Biochemist: The target is the DUF2218 domain-containing protein from Moraxella cuniculi.

Target sequence: MSQAVITTTDGLRIAKRLTNHWQHKFQISSLGDTGFVVHFPSAEVVLLPSADALQVEIRPVEGGSEPMDLAKLQSVVASHIDRMAGEVFDYQWHDA

Starting minibinder sequence: SNSMTKEEIIQKIIDIIKNLILDIIDLIDYLRRLRRVQEAIEEEEDGEEKEKLKKREEAVRNLIQVVIKMIIELIQMIIKLIKELLQ

The predicted pose of the binder on its target:
């Protein structure tokens, strides 16, 4: 699992915009009242907004048919969050 | 099942067009930002401030590249759905 937390007051708006675009390519699930899970073939990307942050988690799929390319997923998620926000954030990924 | 009704296909196309319109609006905004930062770079004489502006230019260029990619993907999806509708 890999995660990052970015500082933003727009986390919910960003997550909604991103999942609204990605729902045409991926299955989207709700997580609690404000969170989302985006189902990539090899991983689940979890978006957890709060009042002053957006937490992003990349979780490998158990029994997935392909190995997870973590570096690529980190890059794709970061570039798309940045685009939805209209600004570039600093992602400090913590891998467990 | 994998089959969608014609009504479901049409609704999906409409939803994608809404996203496409929003993406185009963002692209126009990003292109305007790019022009402004390029003008600021040309006018700036201090090397340290100029380098900060060049980093901002690179950030805006990255936003443009991603939104263009997303626009192309949405257009490709619309074309696929139209082919399915007319089949």
């Amino acid at each position: 699992m890999s995660q990052a937390v970015i500082t933003t007051t727009d986390g919910l708006r960003i997550a909604k915009r991103l999942t609204n675009h990605w729902q045409h390519k991926f299955q989207i699930s709700s997580l609690g009242d404000t969170g989302f899970v985006v189902h990539f073939p090899s991983a689940e990307v979890v978006l957890l907004p709060s009042a002053d942050a957006l937490q992003v988690e990349i979780r490998p799929v158990e029994g997935g048919s392909e190995p997870m390319d973590l570096a690529k997923l980190q890059s794709v998620v970061a570039s798309h969050i940045d685009r939805m926000a209209g600004e570039v954030f600093d992602y400090q990924w913590h891998d467990a | 099942s994998n089959s969608m009704t014609k009504e479901e296909i049409i609704q999906k196309i409409i939803d994608i067009i809404k996203n496409l319109i929003l993406d185009i609006i963002d692209l126009i905004d990003y292109l305007r930002r790019l022009r402004r930062v390029q003008e600021a770079i040309e006018e700036e004489e201090d090397g340290e401030e100029k380098e900060k502006l060049k980093k901002r230019e690179e950030a805006v260029r990255n936003l443009i590249q991603v939104v263009i990619k997303m626009i192309i993907e949405l257009i490709q999806m619309i074309i696929k759905l139209i082919k399915e509708l007319l089949q």

Structural biologist: All structures and outcomes here are computed predictions, not laboratory measurements.

Biochemist: What does I41L/N62Y/M70D do in the first round?

Structural biologist: It is expected to hurt. On the binder's second helix, Met70 lies against target His21, His80, Arg83 and Met84. Asp70 hydrogen-bonds to His80 and pairs with Arg83 but gives up Met84, while binder Asn19 and Asp23 lose His21. The new Tyr62 reaches target Ser79, Asp82 and Val88; position 41 makes no lasting contact.

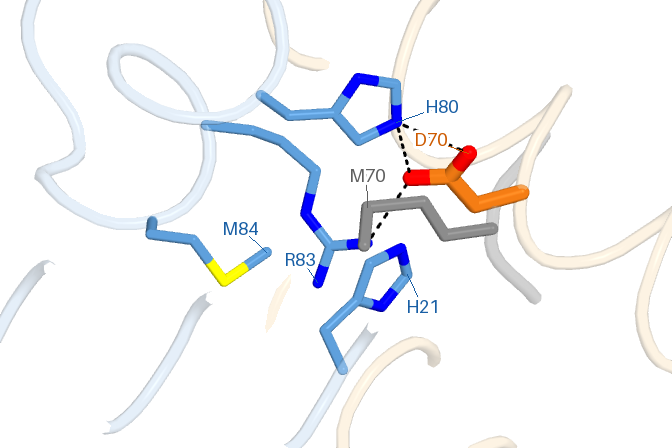
M70D, with the old side chain gray, the new one orange, and target His21, His80, Arg83 and Met84 blue. Throughout, dashed lines are the polar contacts of just the one model drawn; the text goes by what most predictions agree on, which may be fewer bonds.

Biochemist: Back on the starting design, what about D23E/L74A?

Structural biologist: That should hurt badly. Asp23, on the binder's first helix, bonds to target His21 and Arg83, while Leu74 only grazes His21. Glutamate keeps the charge but may be too long, though the variant cannot be placed reliably enough to tell.

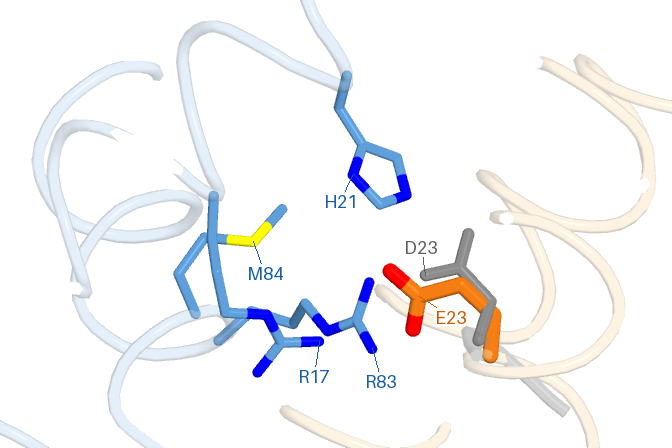
D23E laid onto the earlier pose, beside target Arg17, His21, Arg83 and Met84.

Biochemist: And N2P/Q11R/M70D?

Structural biologist: It is expected to hurt greatly. Of the binder residues replaced, only Met70 steadily touches the target; Asn2 is in a loop and Gln11 on the first helix. With no dependable binding arrangement, the cause stays open.

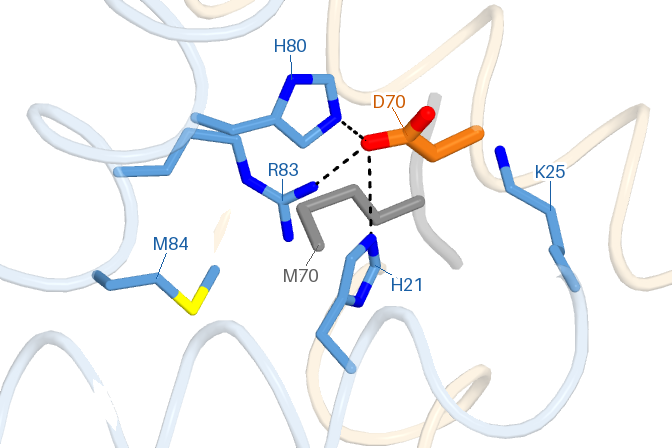
M70D with target His21, Lys25, His80, Arg83 and Met84.

Biochemist: How does D23L/Y30S/V67Q fare?

Structural biologist: The prediction is that it hurts, and the binder sits differently. All three original residues engage target Arg83: Asp23 by charge, Tyr30 by a hydrogen bond to its backbone, and Val67 by packing. Now Leu23 rests on target Asn20, while Ser30 and Gln67 merely brush target Arg17. Releasing Arg83 plausibly explains the shift.

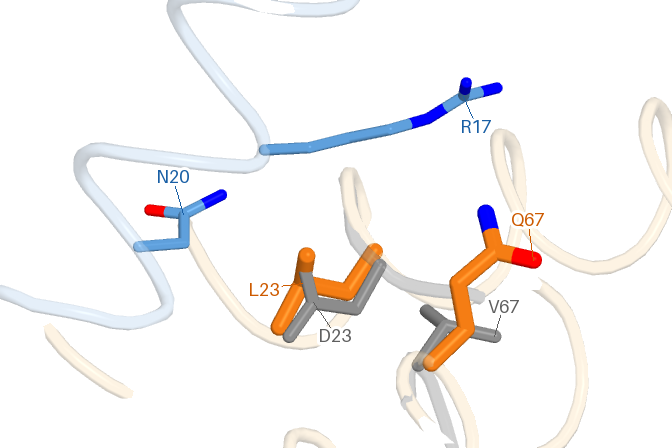
D23L/V67Q, with the old binder laid onto the new pose, near target Arg17 and Asn20.

Biochemist: What comes of N19D/D26E?

Structural biologist: This pair is expected to hurt severely. Binder Asn19 hydrogen-bonds to target Asn20, and Asp26 forms salt bridges with target Arg17 and Arg83. Added charge at one position or added length at the other could upset this, but the variant's placement is uncertain.

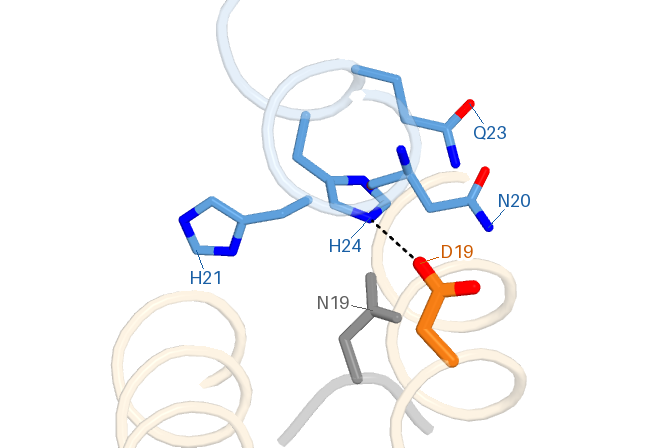
N19D among target Asn20, His21, Gln23 and His24.

Biochemist: What about N62Y/M70D?

Structural biologist: It should hurt, as it does with I41L included. Tyr62 again meets target Ser79, Asp82 and Val88, and Asp70 bonds to target His80 and Arg83. Binder Asn19 and Asp23 again lose target His21, so that loss does not require I41L.

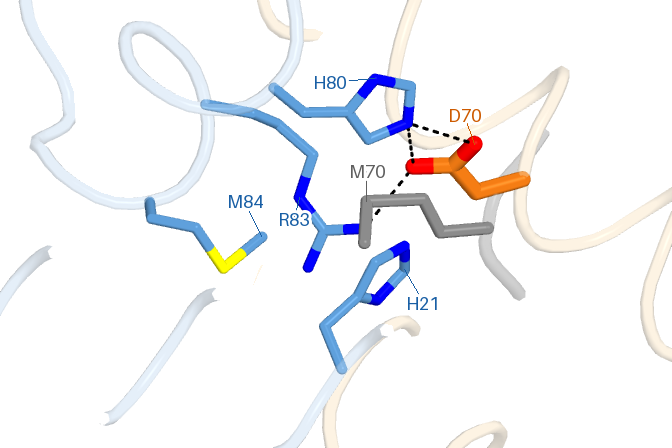
M70D beside target His21, His80, Arg83 and Met84.

Biochemist: And the round with N19Q/K69R/E73M?

Structural biologist: It is predicted to hurt a great deal, and no trustworthy complex emerges. In the starting design, target Lys25 pairs with binder Glu73 and lies near binder Lys69. Removing the acid while keeping a positive charge at 69 may leave repulsion uncompensated. The longer Gln19 might also miss the hydrogen bonds to target Asn20.

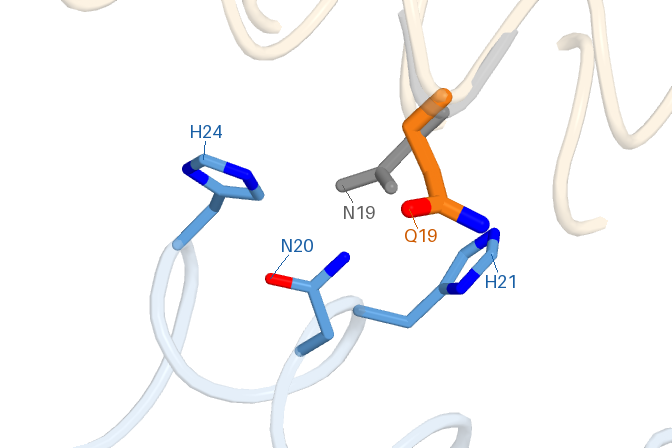
N19Q laid onto the earlier pose, with target Asn20, His21 and His24.

Biochemist: What does I16V/K50E do?

Structural biologist: It is expected to hurt. The smaller Val16 still touches target His24, and position 50 has no stable contact either way. Target His21 trades its packing with binder Asn19 and Asp23 for Leu74. These small shifts do not clearly explain the result.

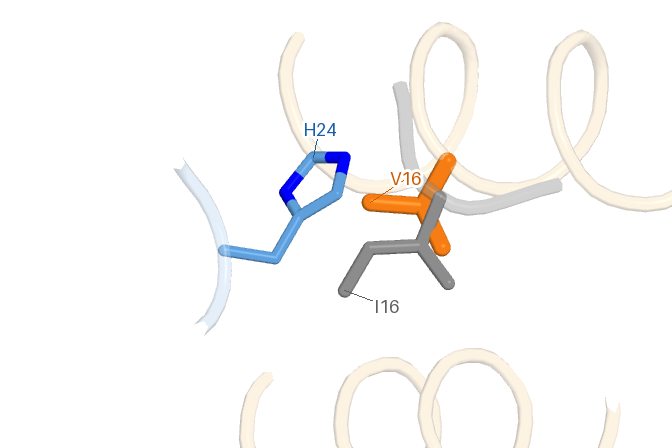
I16V next to target His24.

Biochemist: And K50E/M70D?

Structural biologist: Together they should hurt considerably. Asp70 swaps methionine's broad packing for bonds to target His80 and Arg83, and binder Asn19 and Asp23 let go of target His21. Glu50 finds no target partner, so the contacts do not explain why the penalty is so large.

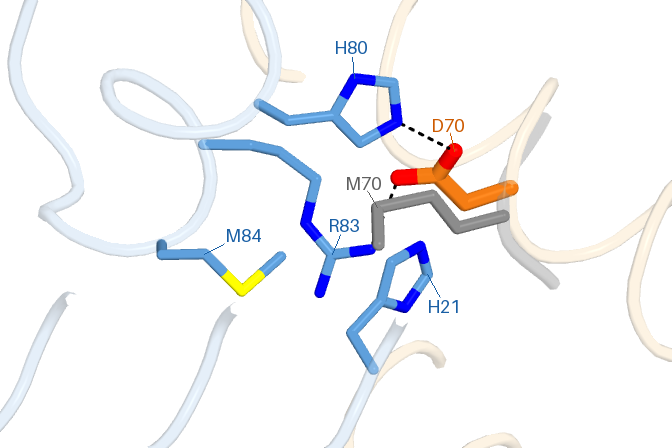
M70D facing target His21, His80, Arg83 and Met84.

Biochemist: How about I16V/N19D?

Structural biologist: That is expected to hurt sharply. Here Val16 loses target His24, and Asp19 keeps a hydrogen bond to target Asn20 but not to its backbone. Binder Asp23 also parts from target His21, and binder Tyr30 from target Gly86, suggesting a loosening along the first helix.

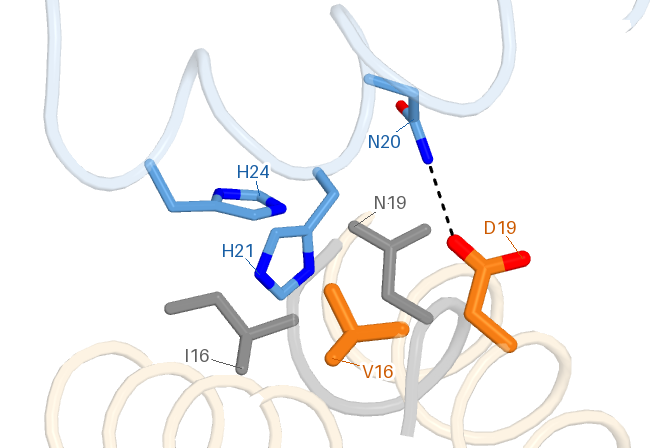
I16V/N19D with target Asn20, His21 and His24.

Biochemist: What happens with D15N/R33N/V66Y?

Structural biologist: It is predicted to hurt heavily. Binder Arg33 hydrogen-bonds to the backbone of target Gly86, Val66 fits against target His80 and Arg83, and Asp15 has no regular partner. Asparagine may be too short at 33, or tyrosine too bulky at 66, but there is no reliable pose to check.

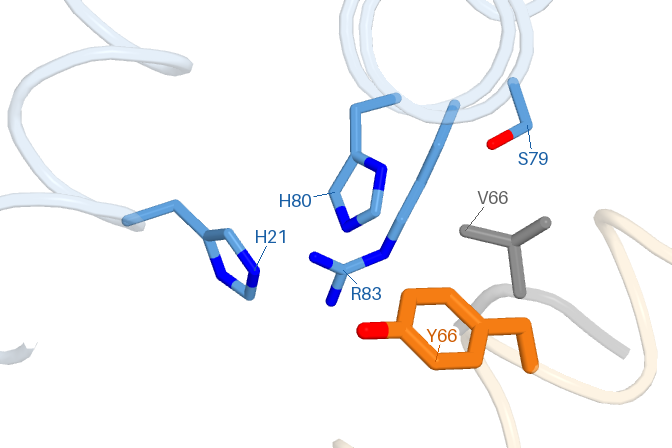
V66Y near target His21, Ser79, His80 and Arg83.

Biochemist: And Y30F/M70D?

Structural biologist: This pair is expected to help, and it becomes the best design so far. Without the hydroxyl, Phe30 cannot hydrogen-bond to the backbone of target Arg83; it packs against that residue and still covers Gly86. Asp70 bonds to target His80 and Arg83, at the familiar cost of the His21 contacts from binder Asn19 and Asp23. Since M70D loses in its other combinations, Phe30 may be what tips the balance, though neither replacement appears alone.

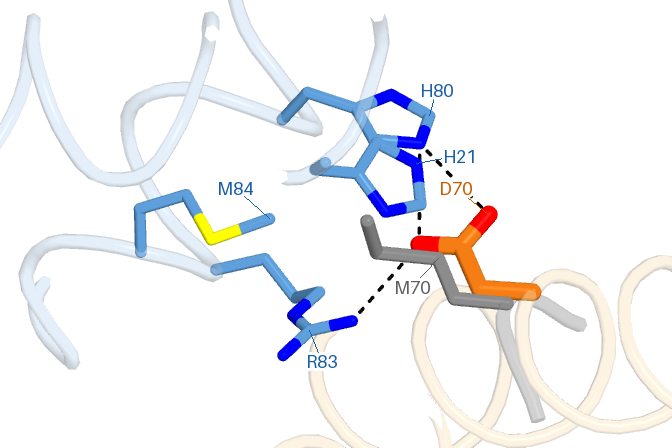
M70D amid target His21, His80, Arg83 and Met84.

Biochemist: Building on that, what does I16V/R61E/L74D do?

Structural biologist: It should help, and all three replacements carry forward. Val16 keeps target His24, Asp74 now skims it, and position 61 stays out of contact. Binder Asn19 moves from target Asn20 to His21, binder Leu63 gains target Val88, and binder Met77 loses His24. Extra negative charge may suit this arginine- and lysine-bearing site, but no single replacement can take the credit.

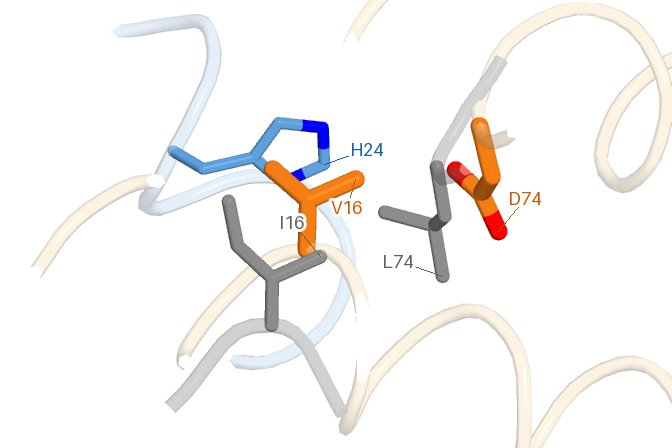
I16V/L74D around target His24.

Biochemist: What about F30Y/L63M?

Structural biologist: Against the new best design so far, it is expected to hurt. Tyr30 regains its bond to the backbone of target Arg83 but loses phenylalanine's packing. Met63 touches target Glu87 instead of Val88, which binder Ala59 also loses. Binder Asp74 gains a hydrogen bond to target His24, while Asn19 leaves target His21. Nonpolar packing may matter more here than the new hydrogen bonds.

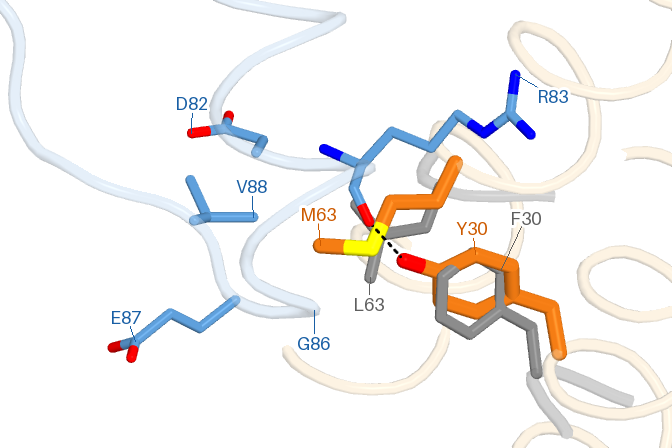
F30Y/L63M with target Asp82, Arg83, Gly86, Glu87 and Val88.

Biochemist: How does N62Y/K80E fare?

Structural biologist: It is predicted to help, so both join the best design so far. Where Asn62 has no lasting contact, the tyrosine ring reaches target Ser79 and Val88. Position 80 stays off the interface, while binder Asn19 shifts from target His21 to His24 and Met77 settles against target His24 and Lys25. The added packing is a plausible reason, but N62Y also appears in losing designs, so its setting or Glu80 probably matters.

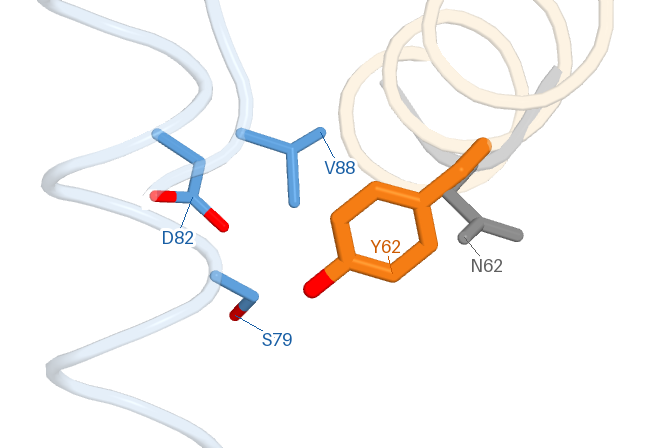
N62Y beside target Ser79, Asp82 and Val88.

Biochemist: From there, what does L22Y/Y62W/D74Y do?

Structural biologist: It is expected to hurt substantially. Trp62 keeps target Ser79 but loses Val88, and Tyr22 lacks leucine's faint contact with target Asn20 and Arg83. Tyr74 gains hydrogen bonds to target His21, as binder Asn19 does to target Asn20 and His24. These may not repay the lost packing or negative charge.

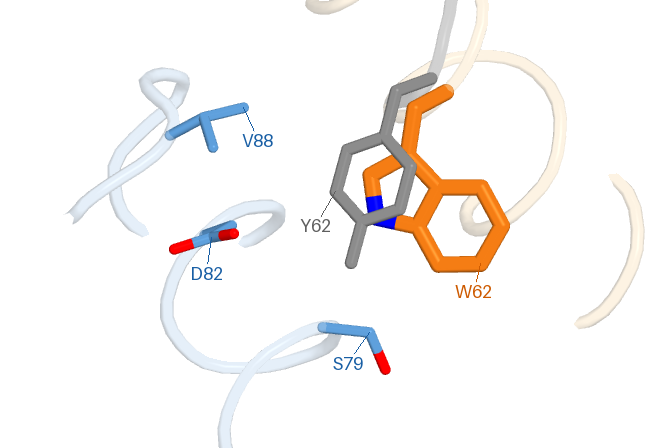
Y62W with target Ser79, Asp82 and Val88.

Biochemist: And D15T/Y62D?

Structural biologist: That should hurt badly. Position 15 has no steady partner before or after, but Asp62 abandons the ring's contacts with target Ser79 and Val88 and may be repelled by target Asp82. Packing also disappears between binder Asn19, Asp70 and Met77 and target His24, His80 and Lys25, respectively.

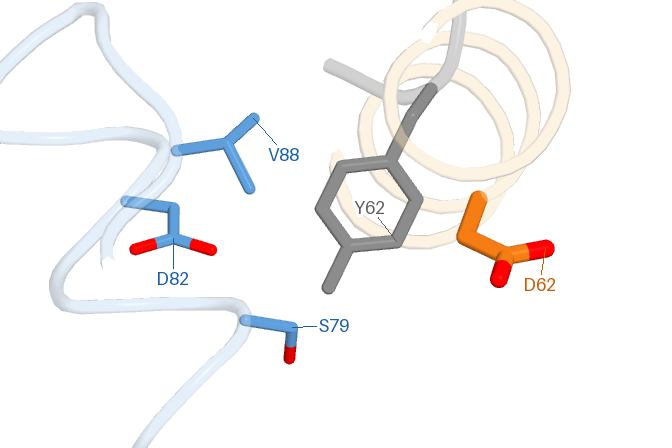
Y62D near target Ser79, Asp82 and Val88.

Biochemist: Which design is best overall?

Structural biologist: The one carrying I16V/Y30F/R61E/N62Y/M70D/L74D/K80E. Together these are expected to help greatly relative to the start, and the interface is predicted with confidence.

Final sequence: SNSMTKEEIIQKIIDVIKNLILDIIDLIDFLRRLRRVQEAIEEEEDGEEKEKLKKREEAVEYLIQVVIKDIIEDIQMIIELIKELLQ

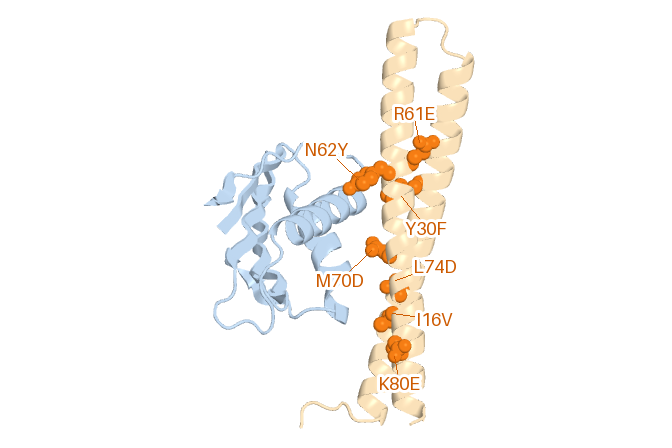
The final complex, with the target pale blue, the binder pale orange and side chains that differ from the start as orange spheres.

Biochemist: So what does this target want from a binder?

Structural biologist: The predictions favor surrounding target Arg83 with short acids, Asp23, Asp26 and Asp70, and with nonpolar packing from Phe30, Val66 and Val67. Asp26 also pairs with target Arg17, and Asp70 hydrogen-bonds to target His80, though Asp70 comes out ahead only alongside Phe30.

Nearby, they favor binder Tyr62 and Leu63 covering target Ser79, Asp82 and Val88, with Arg33 reaching the backbone of target Gly86. At the other end, binder Val16, Asn19 and Met77 rest on target His24, and an acid at binder position 73 answers target Lys25.

They disfavor combinations that strip contacts from target Arg83, lengthen the binder's acids at 23 or 26, replace Asn19, Arg33 or Glu73, enlarge Val66, or exchange Tyr62 for tryptophan or aspartate. Because these replacements all come in groups, each warning is an inference, and extra hydrogen bonds alone do not ensure better predicted binding.